The starting design is an 83-residue helical minibinder that lies with its first helix across a HAD hydrolase-like protein from Eubacteriales. Its second helix supports one side of the interface, while the third has little contact with the target.

Target sequence: MIRIKKYVFDLDNTLIYTDYLNNAAYNYSLKCNGLSPINNCKRITREIVFESYPQLNNIQKDKIVKLKQQYFINNLHLTKGNDLLIKMLHFENKDNSILWTSADKTRVAALLDYYDINKLFKNIFFSSKTKVEYDIKKICELHECEAEQLFFYEDDLNVIKELKKLKLNVISL

Starting design: NRQDAIQAKLEEVVRLILPLQLIIAELEREGSDEEMLRQAKRFIRRLIRAFLRIKRTGDINVPEEFLEDVRRLIREYERLKAQ

The predicted pose of the binder on its target:
Amino acid sequence: MIRIKKYVFDLDNTLIYTDYLNNAAYNYSLKCNGLSPINNCKRITREIVFESYPQLNNIQKDKIVKLKQQYFINNLHLTKGNDLLIKMLHFENKDNSILWTSADKTRVAALLDYYDINKLFKNIFFSSKTKVEYDIKKICELHECEAEQLFFYEDDLNVIKELKKLKLNVISL
Amino acid sequence: NRQDAIQAKLEEVVRLILPLQLIIAELEREGSDEEMLRQAKRFIRRLIRAFLRIKRTGDINVPEEFLEDVRRLIREYERLKAQ
């Protein structure tokens, strides 16, 4: 029987529900830049913004992203923690907890500080998660474990599908 | 005191959720024992709802019969894996 050694936590909509503030921050930034809000998706992404406004040059794109991040960091009270998973994170040994996130380093640092969980992770692994198997290999090398000894908390359906194809342990709570 | 009782009950519930999530993930990965998987999923959903209700309201009432049923399923799984 394979024993779980490491728990791998996703951040957005797993440990902390961030869609509301993320969308508010983008729509605030769009308005500040003379653009209409985007209201037809659950979570606004950079890709959605840039596809919706293909006329934006790189300077304008940078302004929109910067203002969105500033708004986000200044309004963290509009996020909500997953009380259950945060309790479980406190229950685990921090040496066995890994954060695996596609979020920007500055936003991650701000969220972890706001929820007072920054010291509960042995490692923060930043990745776009576009190459799931590659990320798992790197996590395993860094933590000297086998992939089957990892347990994943994740909400992204595409990432979950990739993890299940690899016969790995994953749950969405 | 009241706050200590709430925290103790929340911890008791979490201690049951932890093994259930492992059981569910392993049964889904193996593709075996669909009845045990269904029961574990029902139990973990009920435990999650109890956790959230206790946290929201401070009402620590959870039927002991239910908690023992969860413990029984966990013991049964561990016995099967030891074979």
């Amino acid at each position: 029987m394979i024993r779980i050694k490491k728990y791998v936590f996703d951040l957005d909509n797993t440990l902390i529900y961030t869609d509301y503030l993320n969308n508010a921050a983008y729509n605030y930034s769009l308005k500040c830049n003379g653009l209409s809000p985007i209201n037809n998706c659950k979570r606004i992404t950079r890709e959605i913004v840039f596809e919706s406004y293909p006329q934006l040059n790189n300077i304008q794109k940078d302004k929109i992203v910067k203002l969105k991040q500033q708004y986000f960091i200044n309004n963290l009270h509009l996020t909500k923690g997953n009380d259950l998973l945060i309790k479980m994170l406190h229950f685990e040994n921090k040496d066995n907890s890994i954060l695996w996130t596609s979020a920007d380093k500055t936003r991650v640092a701000a969220l972890l500080d706001y929820y007072d969980i920054n010291k509960l992770f042995k490692n923060i692994f930043f990745s776009s998660k576009t190459k799931v198997e590659y990320d798992i290999k790197k996590i395993c090398e860094l933590h000297e474990c086998e992939a089957e000894q990892l347990f994943f908390y994740e909400d992204d359906l595409n990432v979950i599908k990739e993890l299940k194809k690899l016969k790995l342990n994953v749950i969405s709570l | 005191n009241r706050q200590d009782a709430i925290q103790a009950k929340l911890e008791e519930v979490v201690r049951l959720i932890l093994p259930l999530q492992l059981i569910i993930a392993e049964l889904e990965r193996e593709g075996s024992d669909e009845e045990m998987l269904r029961q574990a999923k029902r139990f973990i959903r009920r435990l999650i709802r109890a956790f959230l209700r206790i946290k929201r309201t401070g009402d620590i009432n959870v039927p002991e019969e239910f908690l023992e049923d969860v413990r029984r399923l966990i013991r049964e799984y561990e016995r099967l894996k030891a074979q």

All structures here are computed, so every effect on binding is a prediction rather than a measurement.

On helix 1, binder residues E11, R15, I17 and L18 cover a hydrophobic patch formed by target L84, M88 and F91. Further along, binder Q21, L22 and A25 gather around target F151, and binder E28 and R29 make polar links to target K164 and N169, respectively. Helix 2 brings I48, F51 and K55 to the target's D83, L84 and K87. Each mutant is compared with the baseline, the best design so far.

## Mutant 1: E78L and K81H

With E78L and K81H in helix 3, the modelled interface deteriorates sharply. In the baseline, binder E78 has no persistent target contact and K81 rests against target M1. The mutant cannot be placed reliably on the target, and those sparse contacts do not explain so large an effect. Neither mutation is kept.

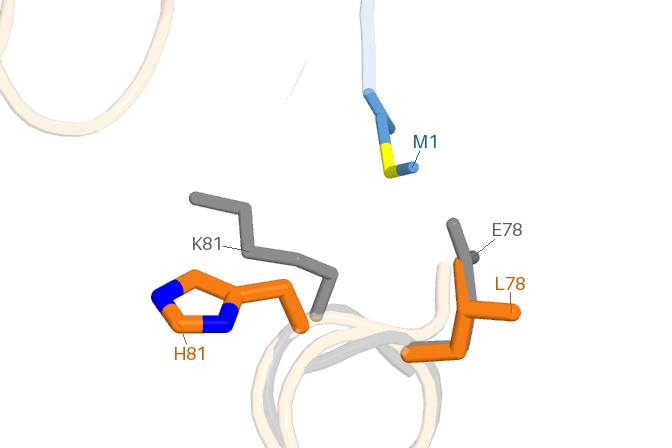
E78L and K81H are overlaid on the baseline pose with target M1, showing old side chains in gray, new ones in orange and the target in blue. These views use one predicted model apiece and draw its polar contacts as dashes; the discussion ignores those that don't recur across predictions.

## Mutant 2: A25V and I48W

Combining A25V with I48W makes the modelled interface deteriorate. Binder A25 normally fits against target F151 and N169, and binder I48 against target L84. Both replacements add bulk, so crowding is plausible, but the mutant's position is uncertain and neither change can be singled out. The starting design remains the baseline.

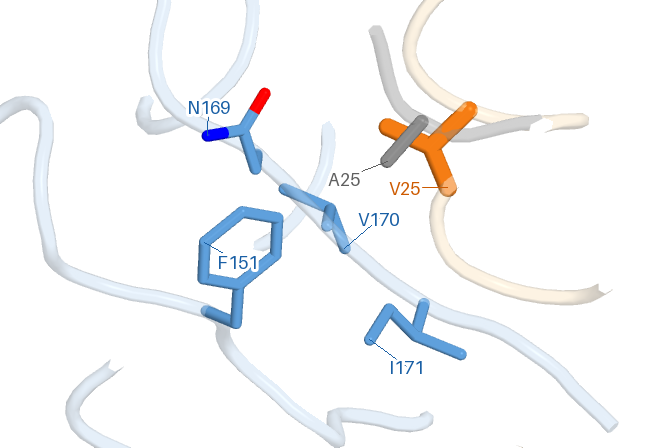
A25V is shown with target F151, N169, V170 and I171.

## Mutant 3: Q21A and L22I

Q21A and L22I change neighbouring residues in helix 1, and the modelled interface improves greatly. Binder Q21 contacts target F151, Y153 and I171, with a hydrogen bond to Y153, whereas alanine retains only I171. Binder I22, like the leucine it replaces, lies against target F151.

A hydrogen bond is lost, yet the design gains. Burying a polar amide has a cost, and a small nonpolar side chain may suit this mostly hydrophobic surface better, although the shape of isoleucine could also contribute. Both mutations enter the baseline.

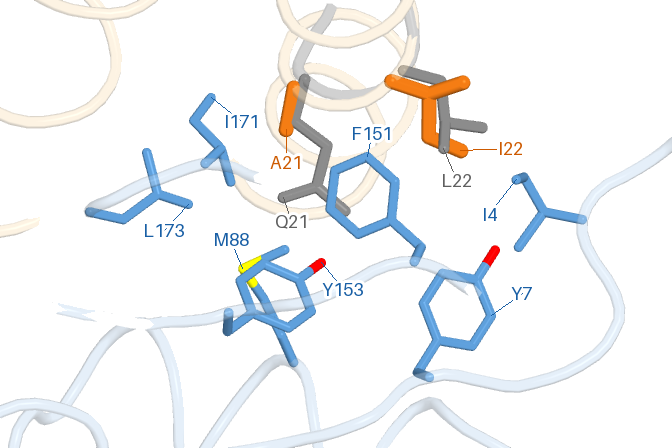
Q21A and L22I appear among target residues including Y7, F151, Y153 and I171.

## Mutant 4: K81M

K81M leaves the modelled interface essentially unchanged. In the new baseline, binder K81 only grazes target M1, and methionine settles against it more fully. An added nonpolar contact at the very end of the target chain seems to be worth little, and lysine stays.

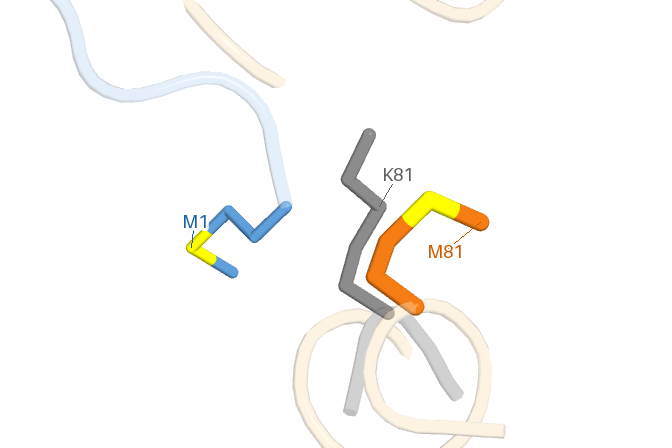
K81M is shown beside target M1.

## Mutant 5: K81R

The modelled interface also holds steady with K81R. Arginine preserves the positive charge and, like lysine, makes only glancing contact with target M1. This fits a peripheral role for binder position 81, and the mutation is not adopted.

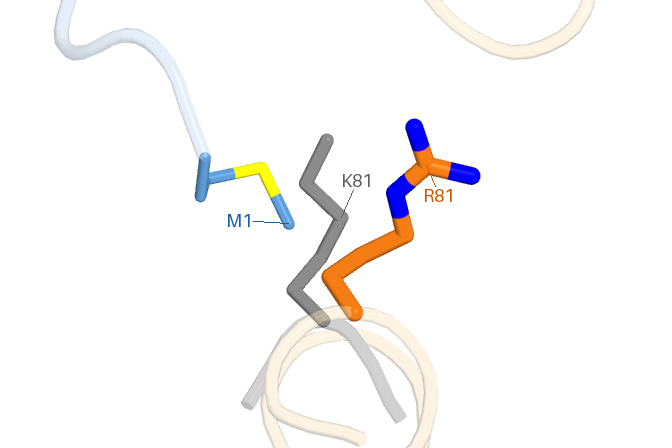
K81R is drawn with target M1.

## Mutant 6: E11F and A25W

When E11F and A25W are introduced together, the modelled interface deteriorates severely. Binder E11 lies against target F91 in the baseline, and A25 against target F151 and N169. No dependable arrangement emerges for the mutant, which is dropped. Both enlargements of A25 accompany a loss, suggesting limited room there, though each comes with a second mutation.

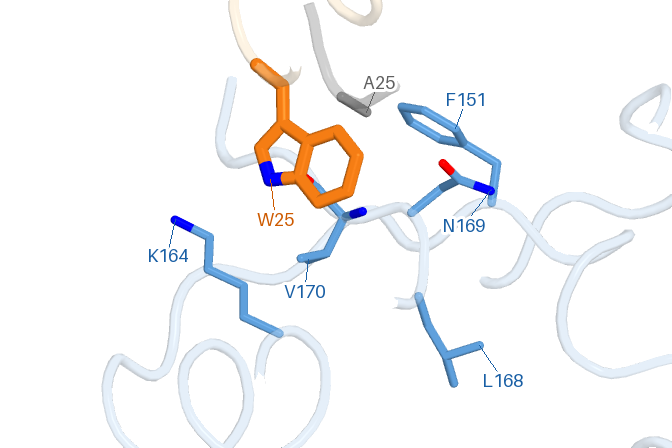
A25W is shown with target residues including F151, K164 and N169.

## Mutant 7: L18V and F51Q

L18V with F51Q causes a large deterioration of the modelled interface. In the baseline, binder L18 meets target M88, while the ring of binder F51 spans target D83, L84 and K87. Valine has a shorter reach and glutamine is polar, so both could weaken the hydrophobic cover over this target helix. The mutant has no trustworthy placement to confirm that, and the baseline stands.

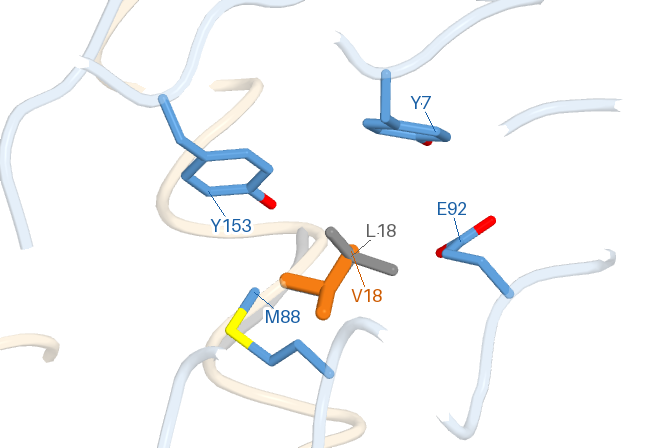
L18V is overlaid on the baseline pose with target Y7, M88, E92 and Y153.

## Mutant 8: E11D

E11D shortens an acidic side chain, and the modelled interface improves. Aspartate keeps the glutamate's contact with target F91 and adds a salt bridge to target K87. Since the charge is the same, the likely gain is geometric: with one methylene fewer, the carboxylate sits where it can pair with the lysine. D11 is carried forward.

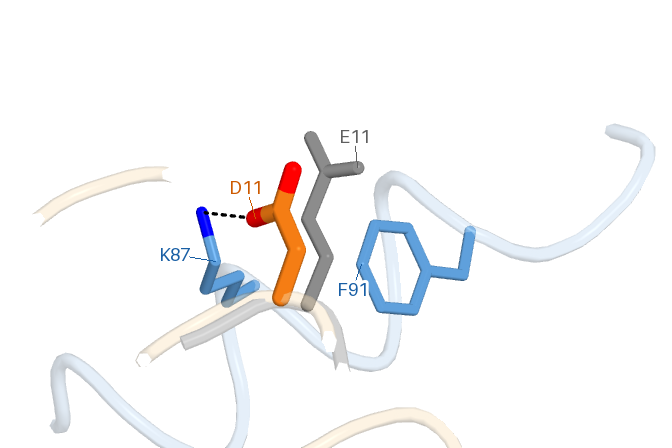
E11D appears with target K87 and F91.

## Mutant 9: V14L

With V14L, the modelled interface deteriorates. Both side chains touch target K87, M88 and F91, but in the mutant, binder D11 loses its contact with F91. The larger leucine may disturb the fit of this neighbour, one helical turn away. Valine is retained.

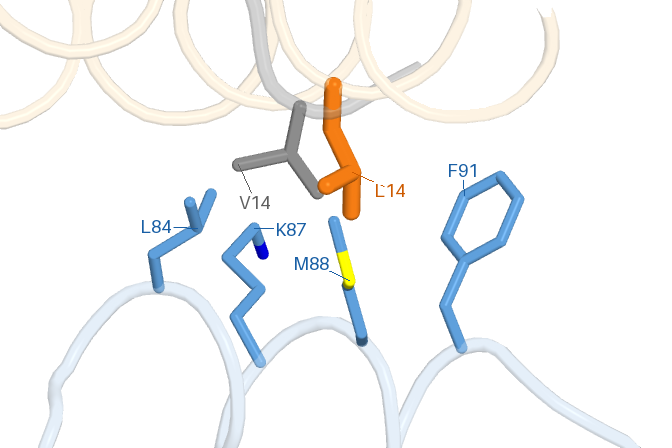
V14L is shown with target L84, K87, M88 and F91.

## Mutant 10: E26Y and F51E

The pair E26Y and F51E makes the modelled interface deteriorate steeply. Baseline E26 leans on target F151, and binder F51 covers target D83, L84 and K87. Glutamate at position 51 would remove the ring and bring a negative charge near target D83. This remains an inference, since the mutant's placement is unresolved and E26Y may share the blame. Both are discarded.

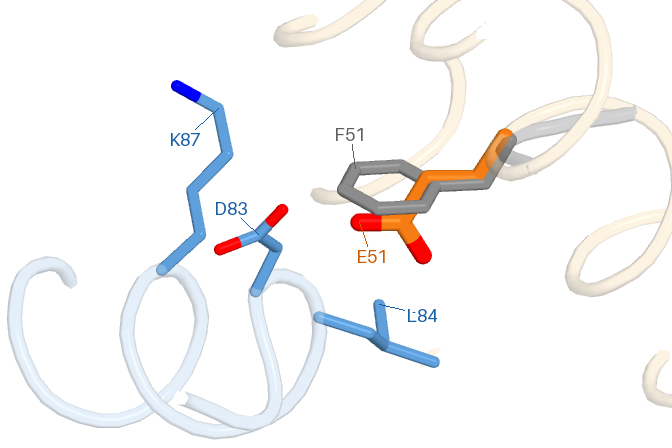
F51E is overlaid on the baseline pose with target D83, L84 and K87.

## Mutant 11: I17V

I17V makes no appreciable difference to the modelled interface. Valine still reaches target L84 and M88, although binder L18 loses contact with target F91. The position appears to tolerate a slightly smaller hydrophobic residue, but isoleucine stays in the baseline.

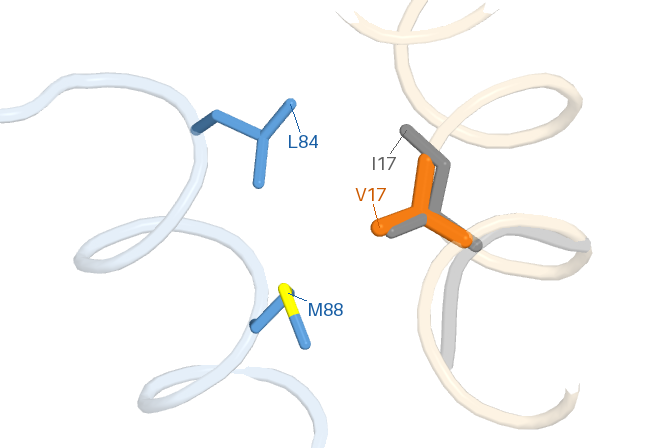
I17V is drawn with target L84 and M88.

## Mutant 12: I44E

After I44E in helix 2, the modelled interface is much as before. Isoleucine only brushes target L173, while glutamate makes fuller contact. Elsewhere, binder Q7 loses a hydrogen bond to target K87. These changes may offset each other or simply matter little, and I44 is retained.

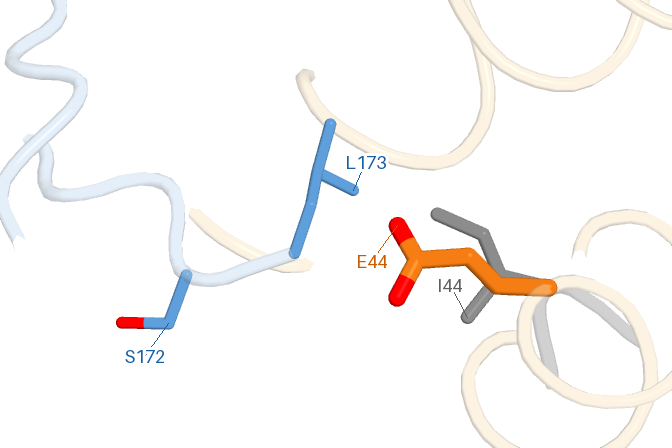
I44E is shown with target S172 and L173.

## Mutant 13: L10I and L18M

Together, L10I and L18M improve the modelled interface. Binder position 10 stays at the fringe of target K87. Binder M18 keeps the leucine's contacts with target M88 and F91 and extends to E92. Binder V14 also gains target L84, while target K87 loses its hydrogen bond with binder Q7 and its contact with binder F51.

The longer, flexible methionine may follow this surface more closely, but its effect cannot be separated from that of L10I. Both join the baseline.

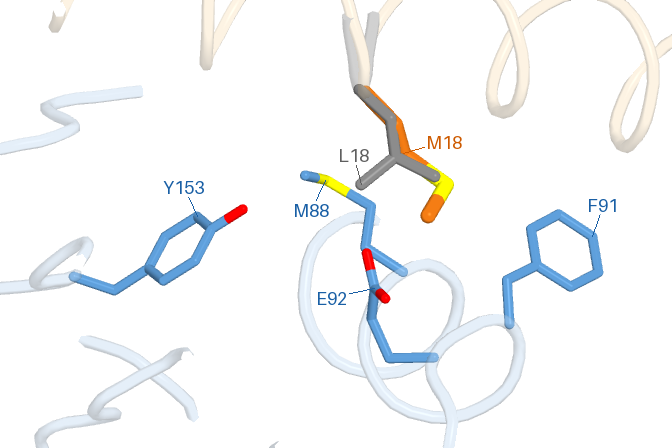
L18M appears with target M88, F91, E92 and Y153.

## Mutant 14: D11L and E26R

The modelled interface deteriorates with D11L and E26R. Binder L11 still touches target F91 but cannot form the salt bridge to K87. At binder position 26, contact with target F151 gives way to contact with target M1 and a hydrogen bond to the backbone of target I2.

Binder K81 also reaches M1, while binder V14 loses target L84, K87 and M88. The pair seems to trade central contacts for peripheral ones, and it is not kept.

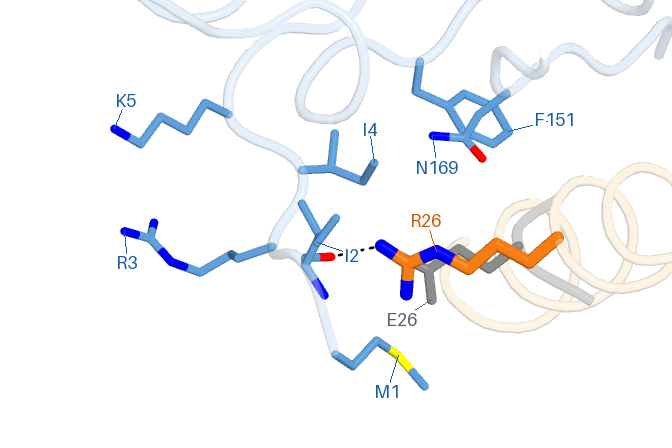
E26R is shown with target residues including M1, I2 and F151.

## Mutant 15: D4A and K81Q

D4A and K81Q leave the modelled interface about level. Neither binder position holds a lasting contact with the target before or after the change, which probably explains why removing their charges matters so little. The baseline is unchanged.

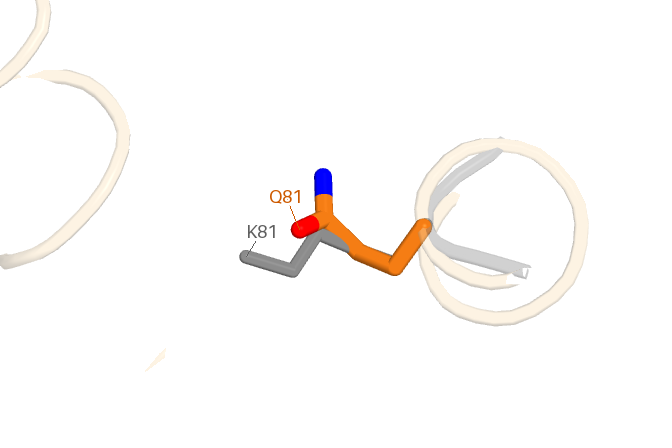
K81Q is shown with no target residue close enough to be drawn.

## Mutant 16: R15P

With R15P, the modelled interface deteriorates dramatically. Proline still touches target F91, as arginine does, but binder M18 loses F91 and meets target Y7 and Y153. Proline lacks the backbone amide hydrogen needed for helical hydrogen bonding, so it probably distorts helix 1 in the middle of the binding surface. Arginine stays.

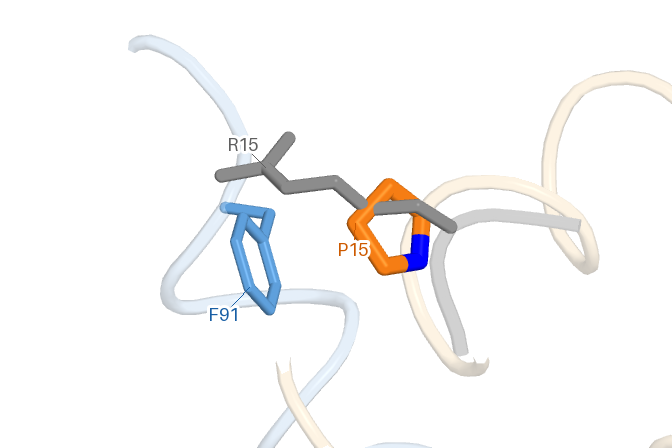
R15P is drawn beside target F91.

## Mutant 17: D4A and R15Y

Pairing D4A with R15Y has little effect on the modelled interface. Binder position 4 still makes no stable contact, and tyrosine takes over the arginine's contact with target F91. Tolerance of such a different side chain suggests that proline's problem lies in the backbone rather than in the lost charge. Neither mutation is carried forward.

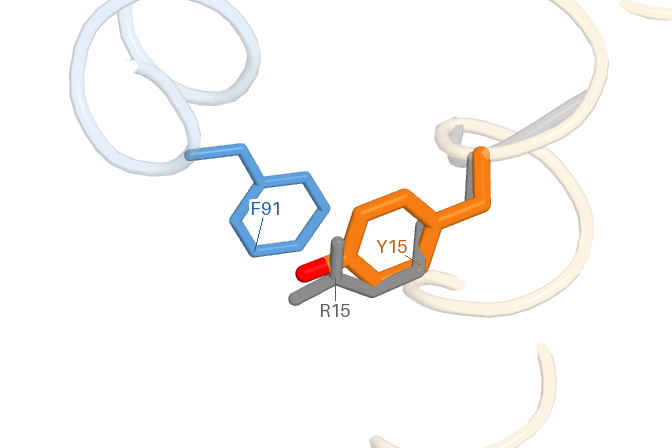
R15Y is shown with target F91.

## The final design and what the target favors

The best design overall is mutant 13, which carries L10I, E11D, L18M, Q21A and L22I. Its modelled interface is greatly improved over the start and is predicted with confidence.

Final design: NRQDAIQAKIDEVVRLIMPLAIIIAELEREGSDEEMLRQAKRFIRRLIRAFLRIKRTGDINVPEEFLEDVRRLIREYERLKAQ

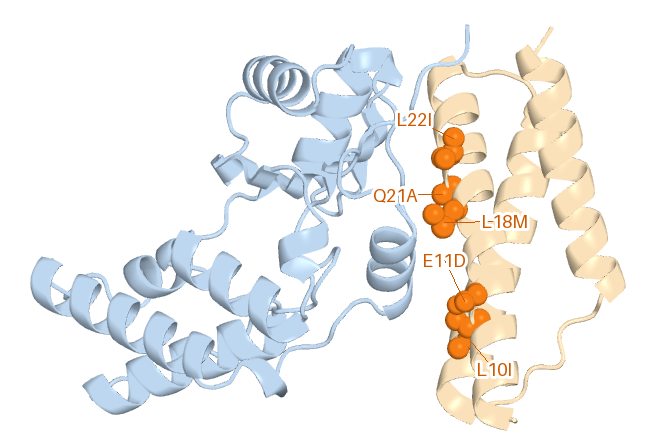
The final complex shows the target in pale blue, the binder in pale orange and the side chains that differ from the start as orange spheres.

The predictions favor an unbroken first helix that joins two hydrophobic regions of the target. Over target L84, M88 and F91, they favor moderately sized nonpolar binder residues: valine rather than leucine at 14, isoleucine or valine at 17, and methionine at 18, whose benefit is seen only together with I10. Over target F151 and I171, they favor the binder pair A21 and I22, with a small residue at 25.

Polar contacts border this core. Binder D11 pairs with target K87, binder K55 pairs with target D83, and binder R29 hydrogen-bonds to target N169, although only the first of these positions is varied. On helix 2, hydrophobic I48 and aromatic F51 cover target L84.

The predictions argue against proline at binder position 15 and, less certainly because the mutations come in pairs, against bulk at 25, polar replacements for F51 and loss of the acid at 11. Extra contacts with the ends of the target chain bring no predicted gain, so a close fit along helix 1 takes priority.